The target was the IrrE N-terminal-like domain-containing protein from Planctomycetia.

Target sequence: MDQHLQQKLAEYIAPFQECPPLDVRVLHVLQALPKLVQVDFASDDRFRVTLEDFVPGRGWRMFIDLPVNGQATSRCVVLRTKLAAAEESFSLYIIAHEFAHAFLRNGGWKSITDPEQAADALAAEWGFPRPLTLPTF

Starting nanobody, numbered sequentially along the chain: QVQLQESGGGLVQAGGSLRLSCAASGYTSRISITAWYRQAPGKEREFVAAILKGGYTFYADSVKGRFTISRDNAKNTVYLQMNSLKPEDTAVYYCAALLFRGGSAYDYWGQGTQVTVSS

Predicted complex (target, then binder):
Amino acid sequence: MDQHLQQKLAEYIAPFQECPPLDVRVLHVLQALPKLVQVDFASDDRFRVTLEDFVPGRGWRMFIDLPVNGQATSRCVVLRTKLAAAEESFSLYIIAHEFAHAFLRNGGWKSITDPEQAADALAAEWGFPRPLTLPTF
Amino acid sequence: QVQLQESGGGLVQAGGSLRLSCAASGYTSRISITAWYRQAPGKEREFVAAILKGGYTFYADSVKGRFTISRDNAKNTVYLQMNSLKPEDTAVYYCAALLFRGGSAYDYWGQGTQVTVSS
Repeated sequence: MDQHLQQKLAEYIAPFQECPPLDVRVLHVLQALPKLVQVDFASDDRFRVTLEDFVPGRGWRMFIDLPVNGQATSRCVVLRTKLAAAEESFSLYIIAHEFAHAFLRNGGWKSITDPEQAADALAAEWGFPRPLTLPTF
Repeated sequence: QVQLQESGGGLVQAGGSLRLSCAASGYTSRISITAWYRQAPGKEREFVAAILKGGYTFYADSVKGRFTISRDNAKNTVYLQMNSLKPEDTAVYYCAALLFRGGSAYDYWGQGTQVTVSS
């Protein structure tokens, strides 16, 4: 793997080092992505991965502040810390689904124009299909 | 919508050089990334190199320092200069492009060009 790409992957997982096993699961999904997708993420500083959690007295907040919001083409992936307690295959699916949105710039995939269906289709192509039985979240 | 045509493959001695070309036609202004992949017999297709619209480049470790990806915007052509070729570089080389159009992402692939490196 390109050394620059490896350095970028390490940067993406840094926020999760205090939230195992999310760090391992995020890395697992990142490494499974096609190289073209990894290159797309590594070339765009708008792509960020971060955590959010509920803070008593403050509400929801992110562990790492996002840069000024580029609303029209948001490429940020925000995962909730409680995902660490979820069943592994479900958490991998959620992570891949959110990466698919970031890759697709919240758009479609080929002829699939609905963004949620497009993200599911692409995540399934990457090896992370939507589980048949979903836990309540 | 986009057509990609590879050329420049052939037979070469180990240590030799080849330059592959990927000529793009159609909605070429929408191409975000152009990449080279290769597939050797009995192996999975593997990434070789990519060049982005902004000029950034990426290489697989196995080719870094030997291969150079470049682009001629006037000709809508991406090149792969392959130096110090080894028998393990023998493969069909494919050009691929990622583009965004009408709210969707698309990938397009060429037909491939054979590179054979003899020892």

All structures and outcomes here were computed, so "better" and "worse" reflect predictions rather than measured affinities.

The first mutant was S104D, in CDR3. In the starting design, which served as the reference, the serine lay against target G108 and hydrogen-bonded to the backbone of target K110. My read on the prediction was a probable loss in affinity, and the serine stayed. The mutant could not be placed on the target with confidence, so I could only infer that a charged carboxylate suited this spot beside the target's backbone less well than a small, neutral hydroxyl.

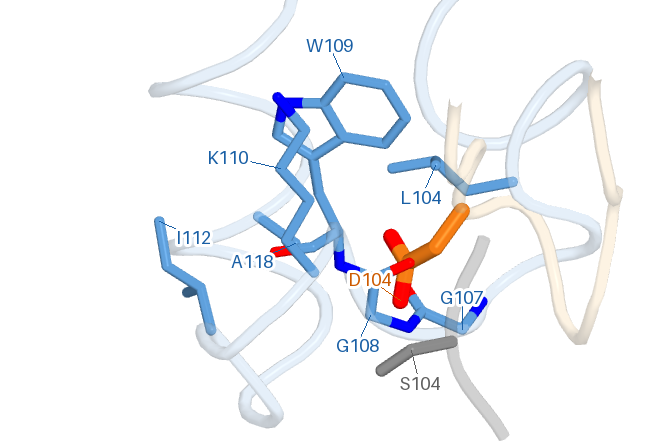
S104D laid onto the reference's pose, with the old side chain in gray, the new one in orange, and target residues including G108, W109 and K110 in blue. Each close-up shows one of several predicted models, with close polar atoms joined by dashes; some don't hold up in repeat predictions, and the text doesn't count them.

Y106Q replaced a CDR3 tyrosine that rested against target K110. Predicted binding suffered, and the reference did not change. There was no reliable pose to inspect, but an aromatic ring offers a broad surface for the long side chain of a lysine, and a flexible glutamine plausibly made a poorer partner.

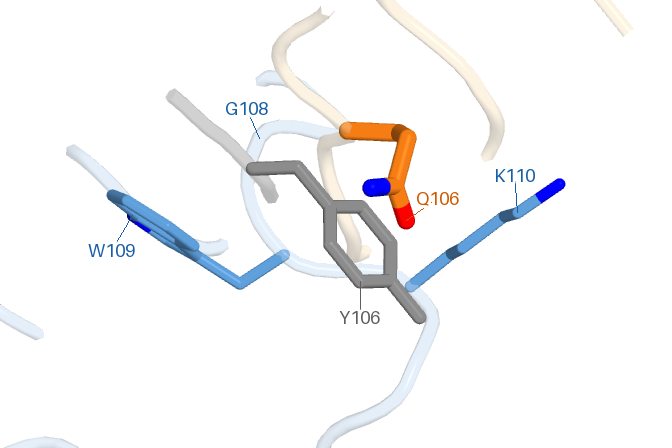
Y106Q beside target G108, W109 and K110.

Y56D changed a CDR2 tyrosine that had no consistent contact with the target. This mutant's modelled grip was far tighter than before, and it became the reference. The aspartate made no consistent contact either, so direct interactions did not explain the gain. An effect on the loop's conformation or on the binder's overall charge was possible, but unproven.

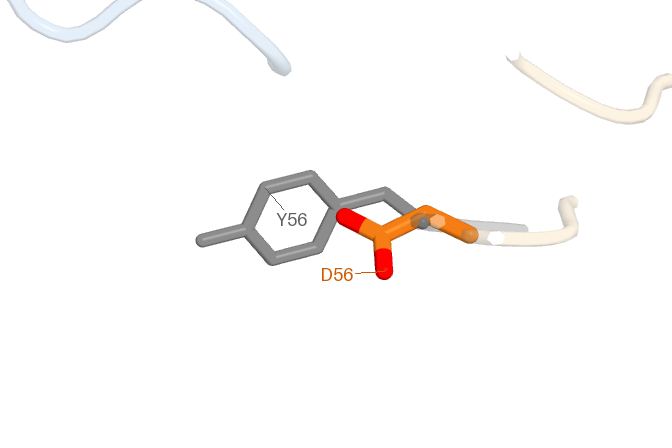
Y56D, with no target residue close enough to be drawn.

With D56 in place, Y59V altered a CDR2 tyrosine that now only grazed target D2. Following this mutation, the target was predicted to be bound about as well as by the reference, and Y59 was retained. The valine's backbone hydrogen-bonded to the backbone of target D2. Such a bond needs no particular side chain, which may be why the ring seemed dispensable.

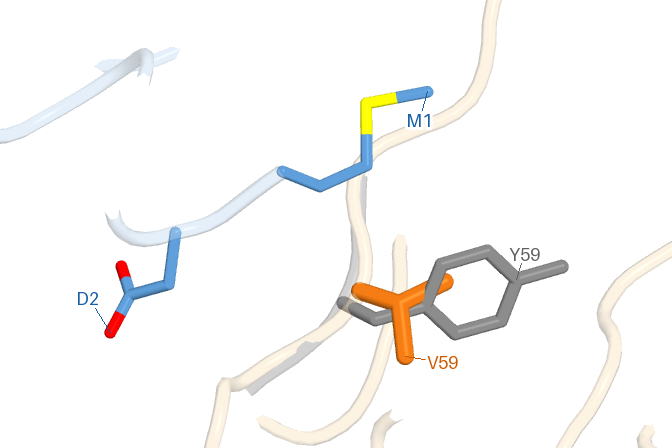
Y59V near target M1 and D2.

I33N put a polar amide in CDR1, where the isoleucine had nestled against L36 and D40 on a target helix. I read the computed result as a probable large loss in affinity, and the mutation was dropped. The asparagine kept just a glancing contact with target L36. Residues four apart share a face of a helix, and the branched hydrocarbon of isoleucine likely covered that face better than a group that prefers water or hydrogen-bond partners.

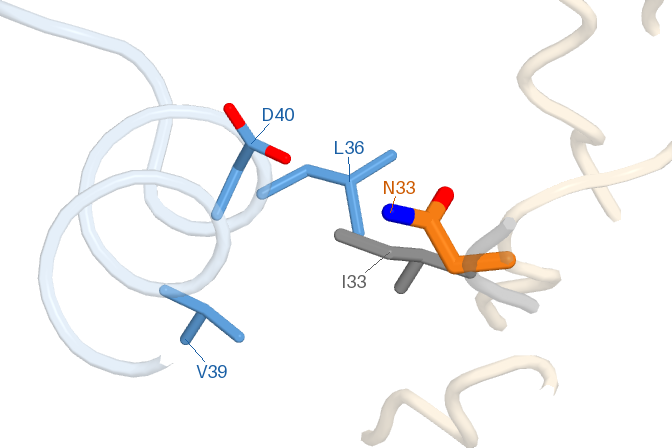
I33N with target L36, V39 and D40.

S104Y introduced a large aromatic ring at the CDR3 serine, which in the current reference sat against target G108. Binding suffered badly in the prediction, so the reference stood. No dependable pose emerged. Since the serine lay close to the main chain of a target loop, my guess was that tyrosine needed more room than the site offered.

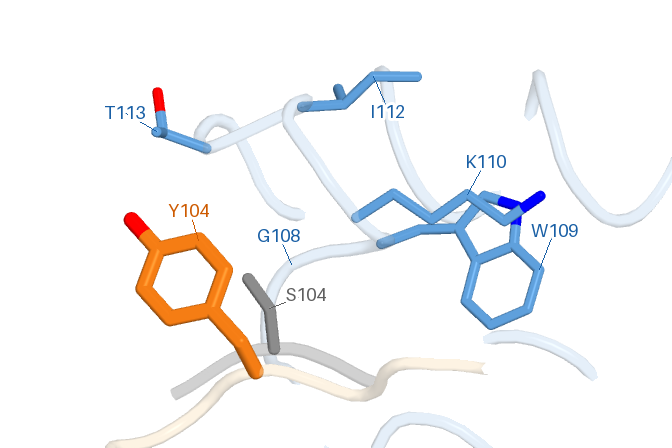
S104Y alongside target G108, W109, K110, I112 and T113.

Y106T exchanged the CDR3 ring lying against target K110 for a short, branched side chain. The mutant's expected grip was far looser than before, and it was set aside. Its position on the target was uncertain. Threonine has a hydroxyl, as tyrosine does, but like glutamine it lacks the ring, which suggested that a polar group alone could not do this job.

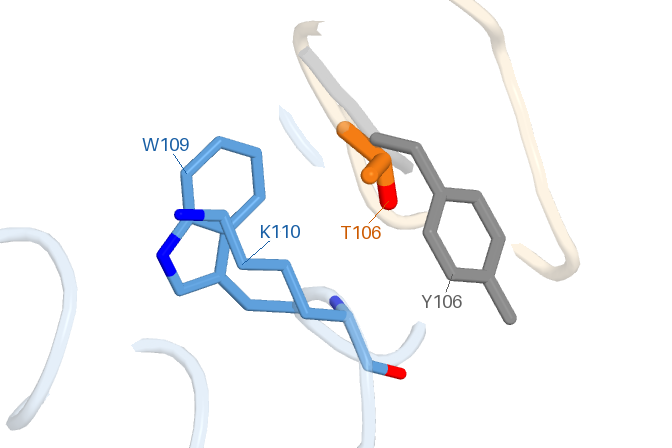
Y106T laid onto the reference's pose, with target W109 and K110.

I33K placed a long, positively charged side chain where the CDR1 isoleucine met target L36 and D40. After this change, the target was predicted to be bound far worse than by the reference, which kept I33. A salt bridge to target D40 might have looked plausible on paper, but there was no trustworthy pose to support one. Together with the asparagine result, this pointed to nonpolar packing as the position's main role, despite the acid next door.

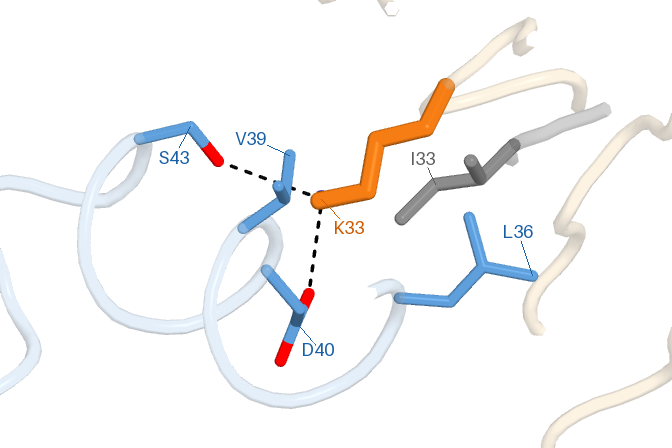
I33K with target L36, V39, D40 and S43.

A105I enlarged a CDR3 alanine that touched target W109 and made backbone-to-backbone hydrogen bonds with target G108 and K110. My read was that predicted affinity probably did not really differ, and the alanine stayed. Isoleucine preserved those interactions and also reached target F103 and L104, while binder L98 picked up target L36. The extra packing brought no evident benefit, perhaps because fitting a larger side chain cost about as much as its contacts gained.

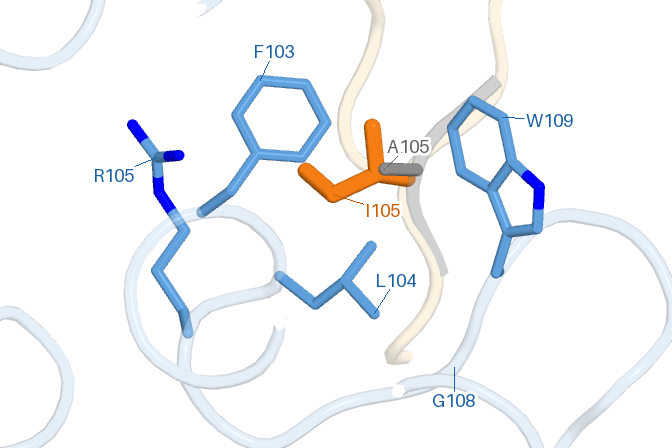
A105I among target F103, L104, R105, G108 and W109.

S104G removed the side chain of the CDR3 serine next to target G108. Here modelled binding suffered, and the mutation was not kept. Glycine only brushed target G108, although binder F100 gained a contact with target F103. Lost packing or a more flexible loop could have been responsible. With aspartate, tyrosine and glycine all behind it, serine appeared to offer a useful balance of small size and neutral polarity.

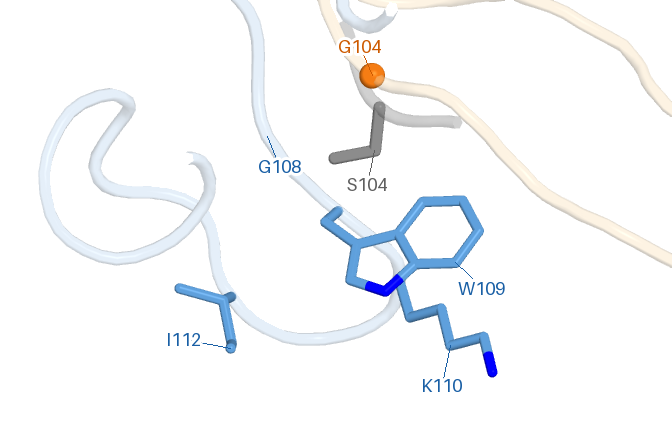
S104G near target G108, W109, K110 and I112.

D107W replaced the CDR3 aspartate that leaned on target W109 and formed a salt bridge with target K110. The computed grip was much looser than before, leaving the reference unchanged. The mutant had no well-defined placement on the target. Tryptophan cannot make that salt bridge and is also far bulkier, so lost charge, crowding or both could have been to blame.

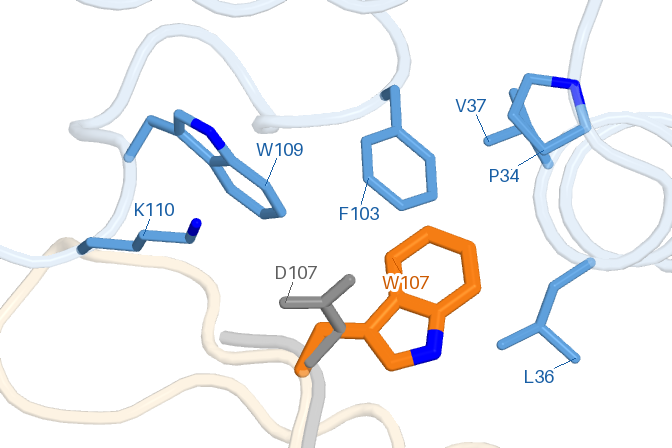
D107W with target residues including L36, F103, W109 and K110.

Y106E put a negative charge in place of the CDR3 tyrosine beside target K110. With this mutation, the target was expected to be bound far less well than by the reference, and the tyrosine was retained. No convincing pose showed the glutamate pairing with the lysine. Glutamine, threonine and glutamate had all fallen short, so the simplest inference was that the ring mattered and an opposite charge could not stand in for it.

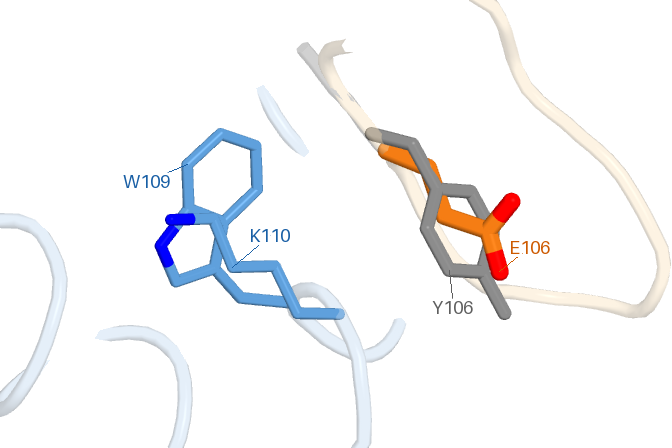
Y106E beside target W109 and K110.

L52V shortened a CDR2 leucine that contacted target S43. I read this prediction as a probable gain in affinity, and the mutant, carrying both V52 and D56, became the reference. Valine still touched target S43, while binder A50 gained contact with target V39 and binder F58 with target S43. The smaller side chain may have let the surrounding CDR2 surface settle more closely against the helix.

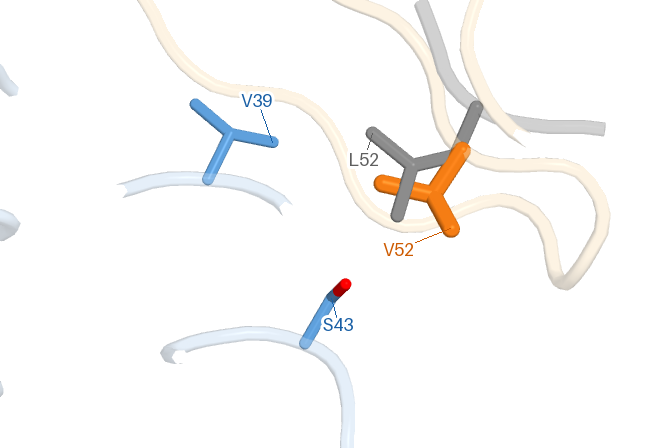
L52V with target V39 and S43.

On that background, A105Y put an aromatic ring at the CDR3 alanine that sat against target W109 and paired its backbone with those of target G108 and K110. Predicted binding suffered greatly, and the alanine was kept. The tyrosine preserved the backbone bonds, reached target F103, L104 and R105, and hydrogen-bonded to that arginine, but it lost the packing against target W109. Isoleucine had kept that contact and been tolerated, so its loss, or strain from accommodating the ring, may have outweighed the new interactions.

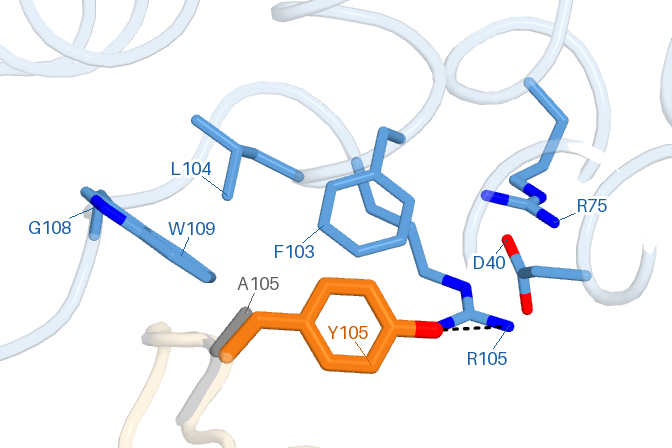
A105Y among target residues including F103, L104, R105, G108 and W109.

T57I changed a CDR2 threonine with no persistent target contact. The mutant's modelled grip was about as tight as before, so T57 stayed. The isoleucine made marginal contact with target D2, and binder D56 now touched target S43. Position 57 probably lay too near the edge of the interface for added hydrophobicity to count for much.

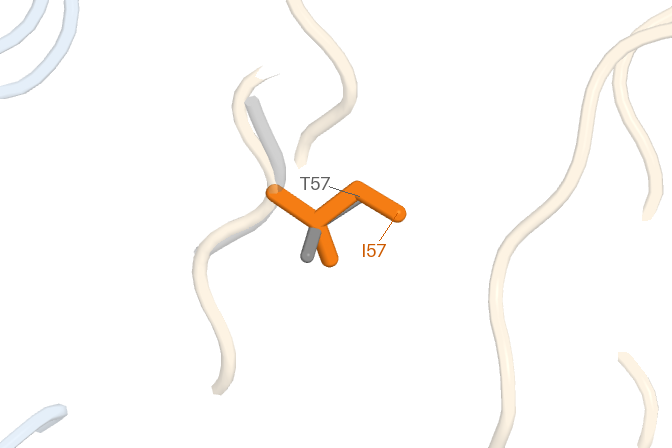
T57I, with no target residue close enough to be drawn.

D107E added one methylene to the CDR3 aspartate that rested on target W109 and formed a salt bridge with target K110. Following this mutation, the target was predicted to be bound about as well as by the reference, which kept D107. The glutamate only skimmed target L36 and W109 and no longer showed the salt bridge. That particular pairing therefore seemed dispensable, and tryptophan's poor result more likely came from its bulk or from removing the negative charge altogether.

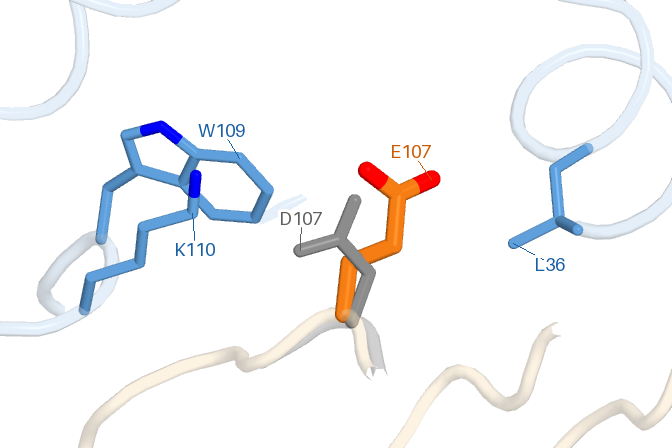
D107E with target L36, W109 and K110.

The best design overall carried L52V and Y56D. It ranked far above the start, with a moderately confident predicted interface.

Final sequence: QVQLQESGGGLVQAGGSLRLSCAASGYTSRISITAWYRQAPGKEREFVAAIVKGGDTFYADSVKGRFTISRDNAKNTVYLQMNSLKPEDTAVYYCAALLFRGGSAYDYWGQGTQVTVSS

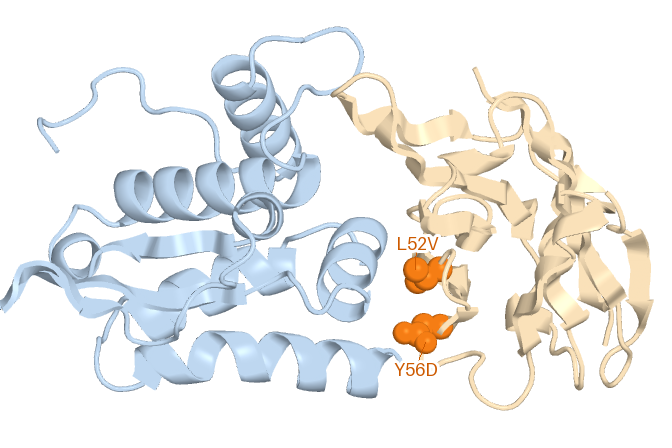
The whole final complex, with the target in pale blue, the binder in pale orange, and the side chains changed by L52V and Y56D as orange spheres.

Taken together, the predictions favored a binder that covered the target helix from K35 to S43 with nonpolar side chains, here I33, F47, A50, V52 and F58. Isoleucine at 33 did far better than asparagine or lysine, and valine at 52 did better than the larger leucine. Aspartate was strongly preferred to tyrosine at 56 for reasons the contacts did not reveal, while the mutations at 57 and 59 made little difference.

Along the target loop from G108 to K110, the favored arrangement was backbone pairing through binder G103 and A105, with a small, neutral serine at 104, alanine or isoleucine at 105, the tyrosine ring at 106 and either acid at 107. Binder D61, L98 and F100 also met the target but, like F47, A50, F58 and G103, were never varied. The predictions argued against polar or charged replacements at 33, aspartate or glycine at 104, trading the ring at 106 for a polar or acidic side chain, and large aromatics at 104, 105 or 107.